Engineer: The target is a cupin domain from Peptoniphilaceae, and the binder is a nanobody, numbered sequentially along its chain.

Target: MKYSVKDTSAKAHNIYESDNQVVTHLNLKAGESIPSHNSDMSVVVVIYEGEIIFTEENKDYTIKAGDIITLKPNLSHSLKALEDSKLMVIKSDLK

Starting nanobody: QVQLVESGGGSVQAGGSLRLSCAASGYTDSLNLFGWFRQAPGKEREGVAALRRDNGRTYYADSVKGRFTVSLDNAKNTVYLQMNSLKPEDTALYYCAADPLGTVRPLDVSSYNYWGQGTQVTVSA

Folding the sequences together gives this model.
């Protein structure tokens, strides 16, 4: 099945959900942030437009198109857009 | 600083109704999952209802289906829990919770990063 990003003003929206996986699109304007949080699922972040600072606990990563971030469950993280940015966040309940 | 403040708790007779409110502030545009939880004395905190902002989907514990309704006023960043046909076993401290993204387990405590202080609901027989 094909799923597409929706034309919406929301910063976050889910484009795919199942019993064990969620794909969320983030559309962040320069300077916008997602506050610190963690998840009990494994996380992959794929940025495809723009540039963000990704912070995991006490370490910052600047990422842009071509980069991904992977997180094991329960690691705290936050995001801040350095410029208008678009990314996918894939959360999976992996065993 | 995400803050969640509950209100609307109180005492009612069985069969009555209450409406709880949860006002969110700080990073509110970044919150996508909202939940209501409750904790009775001597019991663990349990999920009651949840709502996703992006598609409006709602989730309910079996014990409250058909009696409780969760809703969101986006303009006010306020989540409501309408509680109808209340029973003595609904007596608990009710908490509002929120999370920036979503999860496949919206009624689990572990899915939420931000919590309110709670509001008491007491239902007399």
């Amino acid at each position: 099945m094909k799923y597409s990003v929706k034309d919406t003003s929301a910063k976050a929206h889910n484009i795919y959900e199942s019993d064990n996986q969620v794909v969320t699109h983030l559309n962040l304007k320069a300077g916008e942030s997602i506050p610190s949080h963690n998840s009990d699922m494994s996380v992959v972040v794929v940025i495809y437009e723009g540039e963000i600072i990704f912070t995991e606990e006490n370490k910052d990563y600047t990422i842009k198109a071509g980069d991904i971030i992977t997180l094991k469950p329960n690691l705290s993280h936050s995001l801040k857009a350095l410029e208008d940015s678009k990314l996918m966040v894939i959360k999976s309940d992996l065993k | 600083q995400v803050q969640l403040v509950e209100s609307g708790g109180g005492s009612v007779q069985a069969g009555g109704s209450l409406r709880l409110s949860c006002a969110a502030s700080g990073y509110t545009d970044s919150l996508n999952l909202f939940g209501w939880f409750r904790q009775a004395p001597g019991k663990e905190r349990e999920g009651v209802a949840a709502l996703r902002r992006d598609n409006g989907r709602t989730y309910y514990a079996d014990s409250v289906k058909g009696r409780f309704t969760v809703s969101l006023d986006n303009a006010k960043n306020t989540v409501y829990l309408q509680m109808n046909s209340l029973k003595p076993e609904d007596t608990a401290l009710y908490y509002c919770a929120a999370d920036p993204l979503g999860t496949v387990r919206p009624l689990d405590v572990s899915s939420y990063n931000y919590w309110g202080q709670g509001t008491q609901v007491t239902v007399s027989a």

Where is the site?

Analyst: It spans target strands and loops, including Lys11 to Gln21, Glu32 to Met41, and Val89 to Asp93. Every structure and outcome here comes from computation, not experiment. Each mutant is compared with the baseline, the best design so far.

Engineer: Should L101W with N113L, both in CDR3, be avoided?

Analyst: Yes, predicted binding drops sharply. Leu101 nestles against target Leu26, Val89 and Lys91, while Asn113 hydrogen-bonds to target Asn38's backbone. The mutant cannot be placed reliably; tryptophan may be too bulky, and leucine lacks a polar side chain.

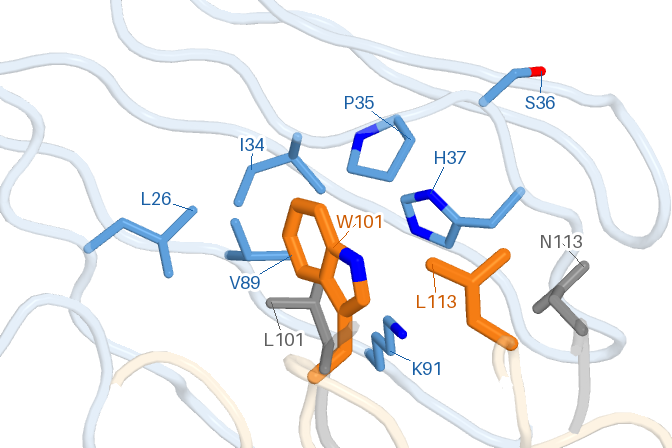
L101W and N113L near target Leu26, Val89 and His37, with old side chains gray, new ones orange and target residues blue. Throughout, dashed lines are the polar contacts of just the one model drawn; the discussion ignores those that don't recur across predictions.

Engineer: How do R52K in CDR2 and Y114N in CDR3 alter recognition?

Analyst: Predicted recognition worsens. Arg52 forms a salt bridge with target Glu17, and Tyr114 lies against target Pro35. Lysine keeps the charge and asparagine drops the ring, but the mutant's placement is too uncertain to assign blame.

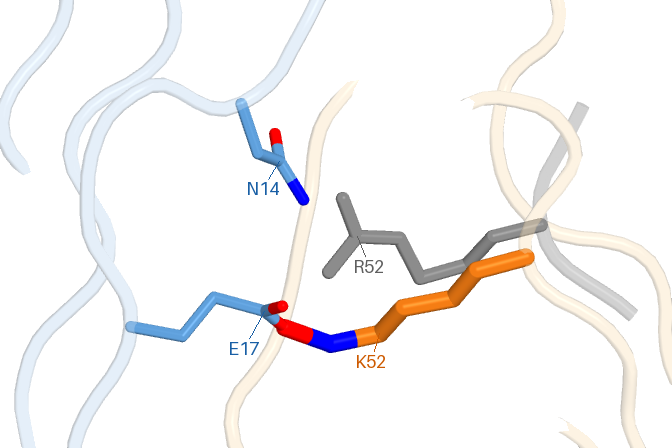
R52K beside target Asn14 and Glu17.

Engineer: Is the CDR2 mutant D54N, N55S predicted to bind more strongly?

Analyst: No, it appears comparable, so the baseline stays. Position 54 still touches target His13, and its backbone partner switches from target Asn14 to Ala12. Ser55 gives up only a glancing contact with target Glu17.

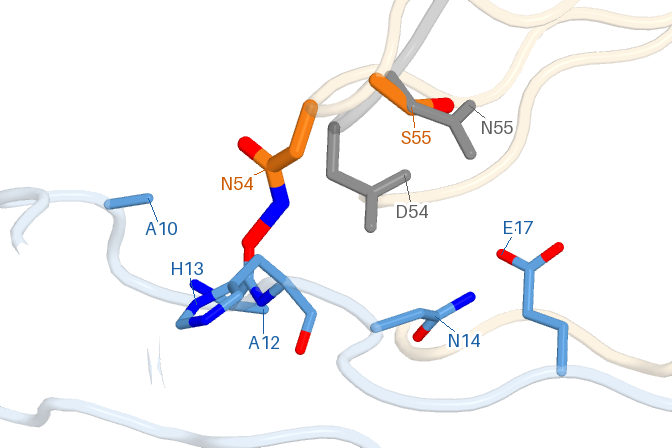
D54N and N55S near target Ala12, His13, Asn14 and Glu17.

Engineer: Tell me plainly whether D29Y with N32F, in CDR1, helps or harms.

Analyst: It helps predicted binding, and both carry forward. The old residues only graze the target. Tyr29 rests against target Glu32 and hydrogen-bonds to Ser33's backbone, while Phe32 covers target Ala12, His13 and Asn14. The added ring surface probably outweighs the hydrogen bonds that binder Ser30 loses.

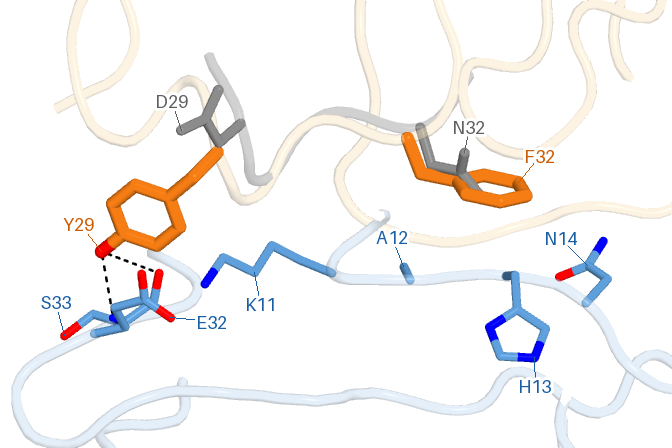
D29Y and N32F with target Ala12 to Asn14, Glu32 and Ser33.

Engineer: Should N55D in CDR2 with V104I in CDR3 be avoided?

Analyst: No, the pair boosts predicted binding and joins the baseline. Ile104 keeps valine's contacts with target Asp19, Asn20, Gln21 and Met41, and adds Val22. Position 55 has no lasting contact either way. Fuller packing may explain the gain, though neither mutation is isolated.

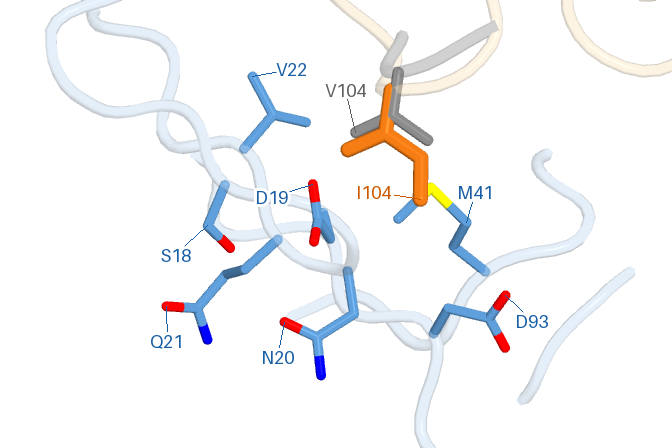
V104I among target Asp19 to Val22 and Met41.

Engineer: How do F32Y in CDR1 and P100T in CDR3 alter recognition?

Analyst: Predicted recognition worsens greatly. Tyr32 shifts from target His13 and Asn14 toward Ala10 and Lys11, hydrogen-bonding to the latter's backbone. Thr100 keeps target Ile34 but loses His37. Proline's rigidity may also help shape the loop.

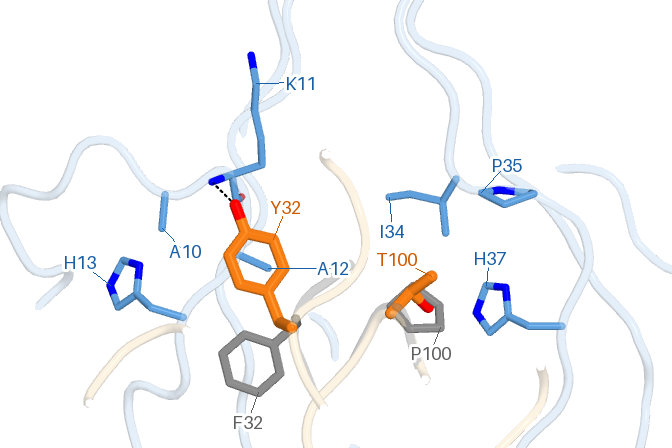
F32Y and P100T near target Ala10 to His13, Ile34 and His37.

Engineer: Is the mutant with D54A in CDR2 and Y114F predicted to bind more strongly?

Analyst: No, it appears weaker. Both still touch the target, but Ala54 loses the hydrogen bond to target Asn14's backbone, and Phe114, lacking a hydroxyl, loses the one to Pro35's. Binder Leu101 also slips off target Thr24 and Val89.

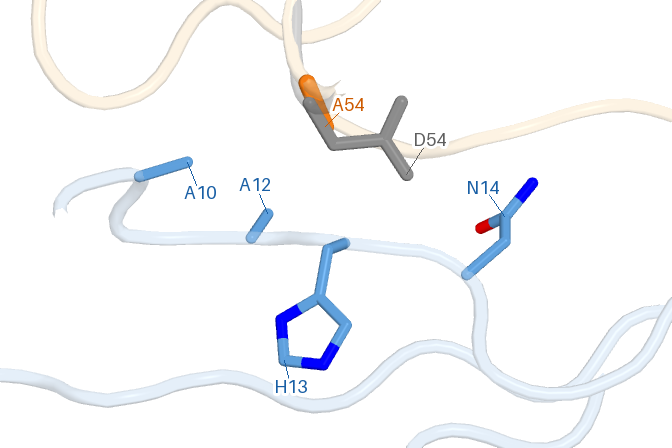
D54A near target His13 and Asn14.

Engineer: Plainly, does Y29H with N113S help or harm?

Analyst: It harms predicted binding severely. His29 merely brushes target Lys11, Glu32 and Ser33, losing tyrosine's packing and hydrogen bond. Ser113 keeps asparagine's contacts with target His37 and Asn38, so the smaller ring at 29 is the likelier cause.

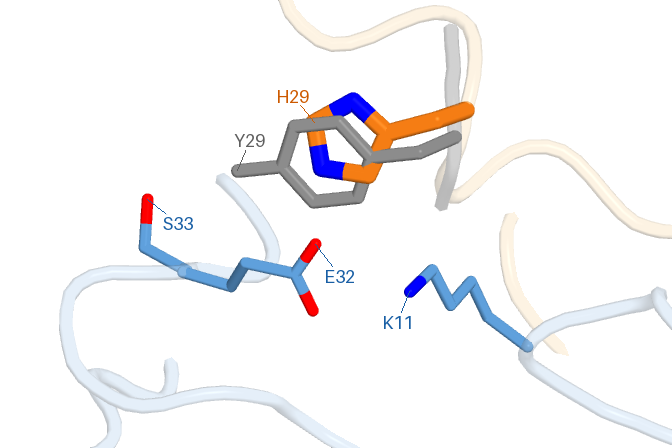
Y29H beside target Lys11, Glu32 and Ser33.

Engineer: Should D54S with I104H be avoided?

Analyst: Yes, predicted binding falls steeply. Ser54 loses the bond to target Asn14. His104 gains one to target Asp19's backbone but leaves Gln21, and a polar ring may suit the Val22 and Met41 patch poorly. Binder Arg57's salt bridge to target Glu17 also disappears.

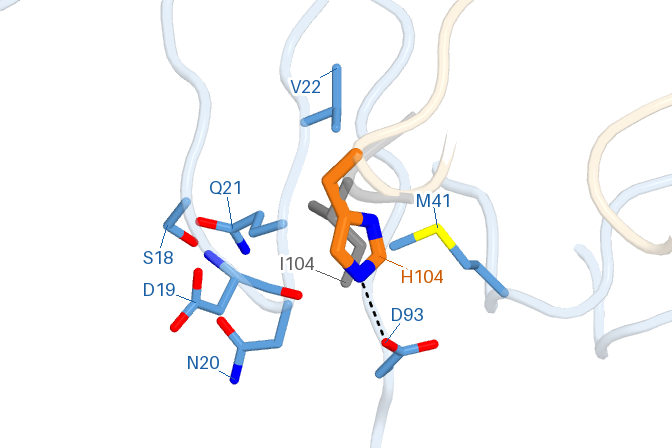
I104H among target Asp19 to Val22 and Met41.

Engineer: How do Y29W and, in CDR2, R57L alter recognition?

Analyst: Predicted recognition worsens. Trp29 extends to target Leu28 but loses the hydrogen bond to Ser33. Uncharged Leu57 abandons the salt bridge with target Glu17. The wider ring seemingly cannot repay those polar losses.

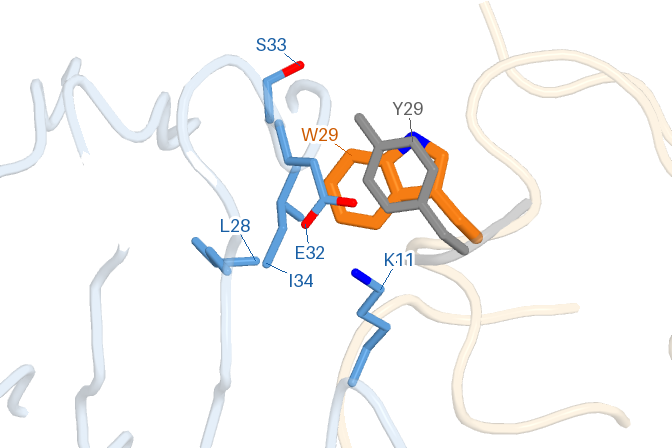
Y29W near target Lys11, Leu28, Glu32 and Ser33.

Engineer: Is the R52Q, R57L mutant predicted to bind more strongly?

Analyst: No, it appears weaker. Both arginines lose their salt bridges to target Glu17. Gln52 hydrogen-bonds to target Asn14, but leaving the glutamate without a positive partner probably costs more.

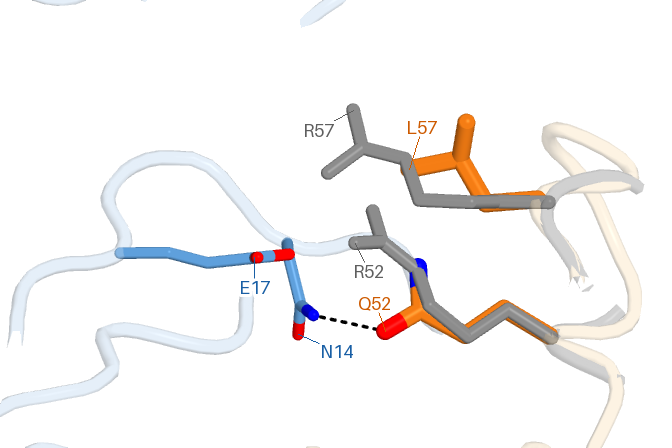
R52Q and R57L near target Asn14 and Glu17.

Engineer: Tell me whether D54E with P100S helps or harms.

Analyst: It harms predicted binding greatly. Glutamate lengthens the side chain beside target His13 and Asn14, and serine removes the ring against target Ile34 and His37. With no dependable pose, the new contacts are unknown.

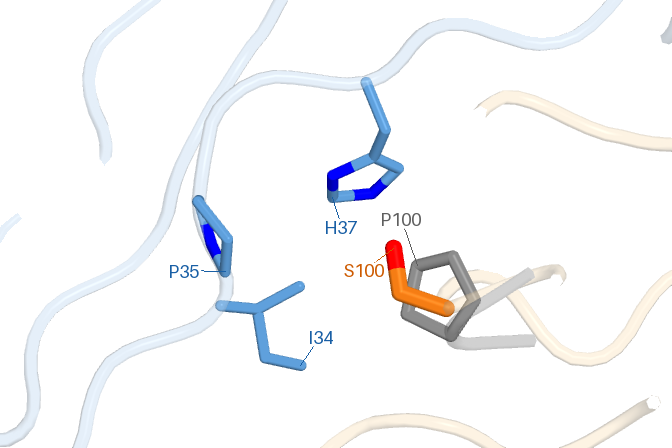
P100S, laid onto the earlier design's pose, near target Ile34, Pro35 and His37.

Engineer: Should Y29D, I104V and the CDR3 mutation G102F be avoided?

Analyst: Together, yes: predicted binding drops. Asp29 loses tyrosine's hold on target Glu32 and Ser33, a plausible cause. Phe102 keeps the backbone bond to target Lys91 and adds contacts with Ala12 to Asn14 and Thr24. Val104 matches isoleucine's partners here, so reaching target Val22 does not require isoleucine.

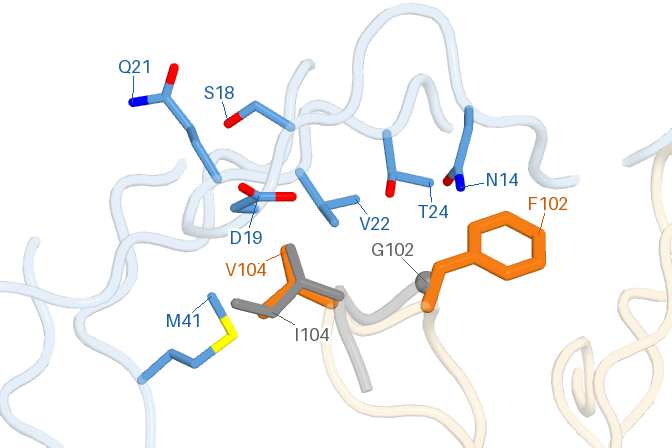
I104V and G102F near target Asn14, Val22, Thr24 and Met41.

Engineer: How do R52S, D54A and the CDR3 mutation P106R alter recognition?

Analyst: Predicted recognition improves greatly, and all three enter the baseline. Arg106 forms a salt bridge with target Glu17 where proline had no stable contact, while Ser52 and Arg57 let go of it. Ala54 hydrogen-bonds to target Asn14, backbone to backbone. Glu17 may be better served from CDR3, though the credit is shared. D54A also appeared in a weaker mutant, so context seems to matter.

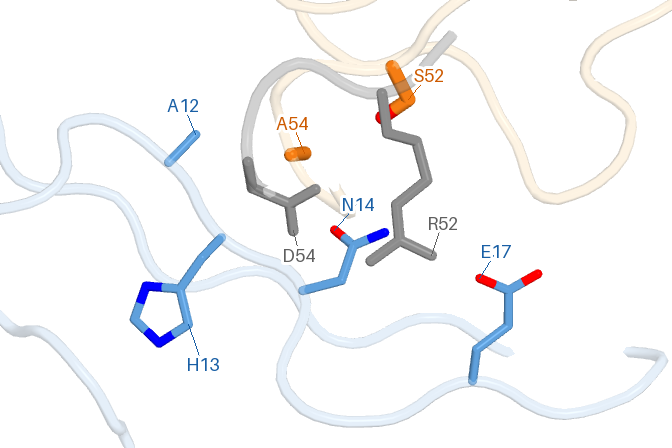
R52S and D54A near target His13, Asn14 and Glu17.

Engineer: Is the mutant with S30N in CDR1 and Y114V predicted to bind more strongly?

Analyst: No, it appears far weaker. In the baseline, Ser30 hydrogen-bonds to target Ser33's backbone, and Tyr114 to Ser36's while covering Pro35. Asparagine may crowd that stretch and valine fall short of it, but the mutant's position is unresolved.

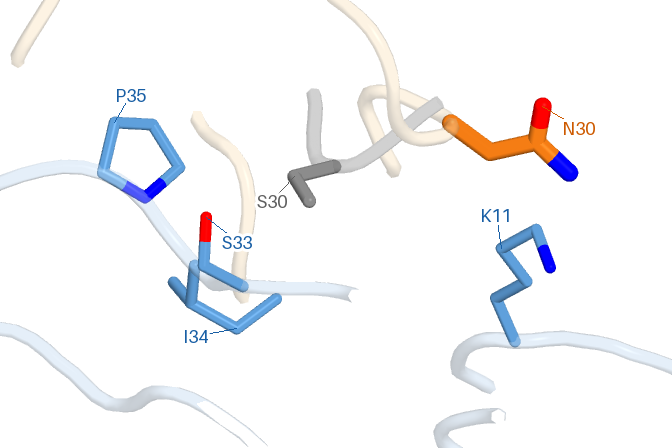
S30N near target Ser33, Ile34 and Pro35.

Engineer: Plainly, does Y27R in CDR1 with Y29D and I104S help or harm?

Analyst: It harms predicted binding badly. Arg27 hydrogen-bonds to target Ser33 but leaves Pro35. Asp29 pairs with target Lys11, yet sits near the like-charged Glu32. Ser104 trades packing against target Val22 and Met41 for a bond to Ser18's backbone. These polar links apparently cannot replace the lost packing.

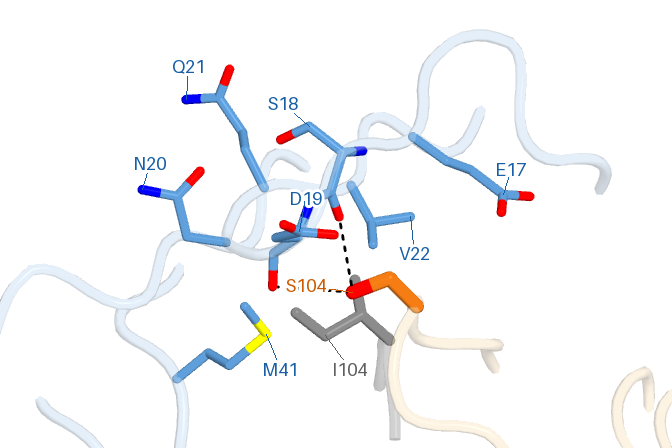
I104S near target Ser18, Val22 and Met41.

Engineer: Should F32M with Y114Q be avoided?

Analyst: Yes, predicted binding drops heavily. Flexible chains replace the rings lying against target Lys11, Ala12 and Pro35. Flat surfaces may fit better there, though the mutant yields no trustworthy pose to check.

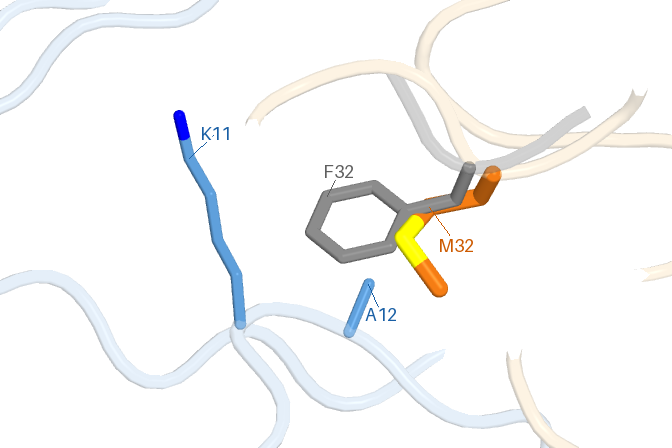
F32M beside target Lys11 and Ala12.

Engineer: How do P100I and G102V alter recognition?

Analyst: Predicted recognition worsens sharply. Ile100 keeps target Ile34 and His37 and adds Pro35, but Val102 loses the backbone bond to target Lys91 and touches Asn14 instead. Since phenylalanine kept that bond, valine's branching or the missing proline seems a likelier cause than size.

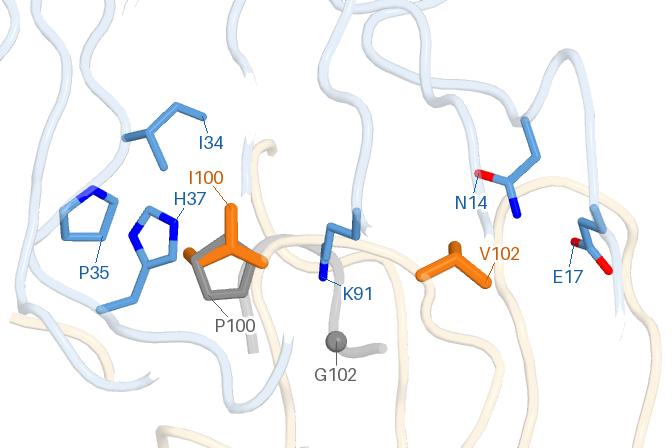
P100I and G102V near target Asn14, Ile34, His37 and Lys91.

Engineer: Which design is best overall?

Analyst: The one carrying D29Y, N32F, R52S, D54A, N55D, V104I and P106R. It has a confidently modelled interface and is predicted to bind far better than the start.

Final nanobody: QVQLVESGGGSVQAGGSLRLSCAASGYTYSLFLFGWFRQAPGKEREGVAALSRADGRTYYADSVKGRFTVSLDNAKNTVYLQMNSLKPEDTALYYCAADPLGTIRRLDVSSYNYWGQGTQVTVSA

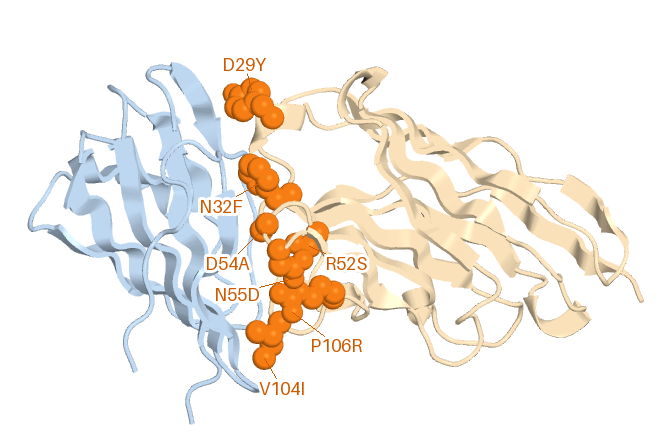
The final complex, with the target pale blue, the binder pale orange and side chains that differ from the start as orange spheres.

Engineer: What does this target want from a binder?

Analyst: The predictions favor rings in CDR1: Tyr27 and Tyr29 along target Glu32 to Pro35, and Phe32 by target Lys11 and Ala12. In CDR3, they favor Pro100 against target Ile34 and His37, Leu101 against Leu26 and Val89, Gly102's backbone bond to Lys91, aliphatic Ile104 against Val22 and Met41, and Tyr114 at Pro35. Target acids suit arginine: binder Arg106 meets Glu17, and Arg105, never varied, meets Asp40 and Asp93.

They disfavor replacing Pro100 or Tyr114, polar residues at 104, losing the tyrosine at 29, and leaving target Glu17 unpaired. Because mutations always come in groups here, each single-position preference remains an inference.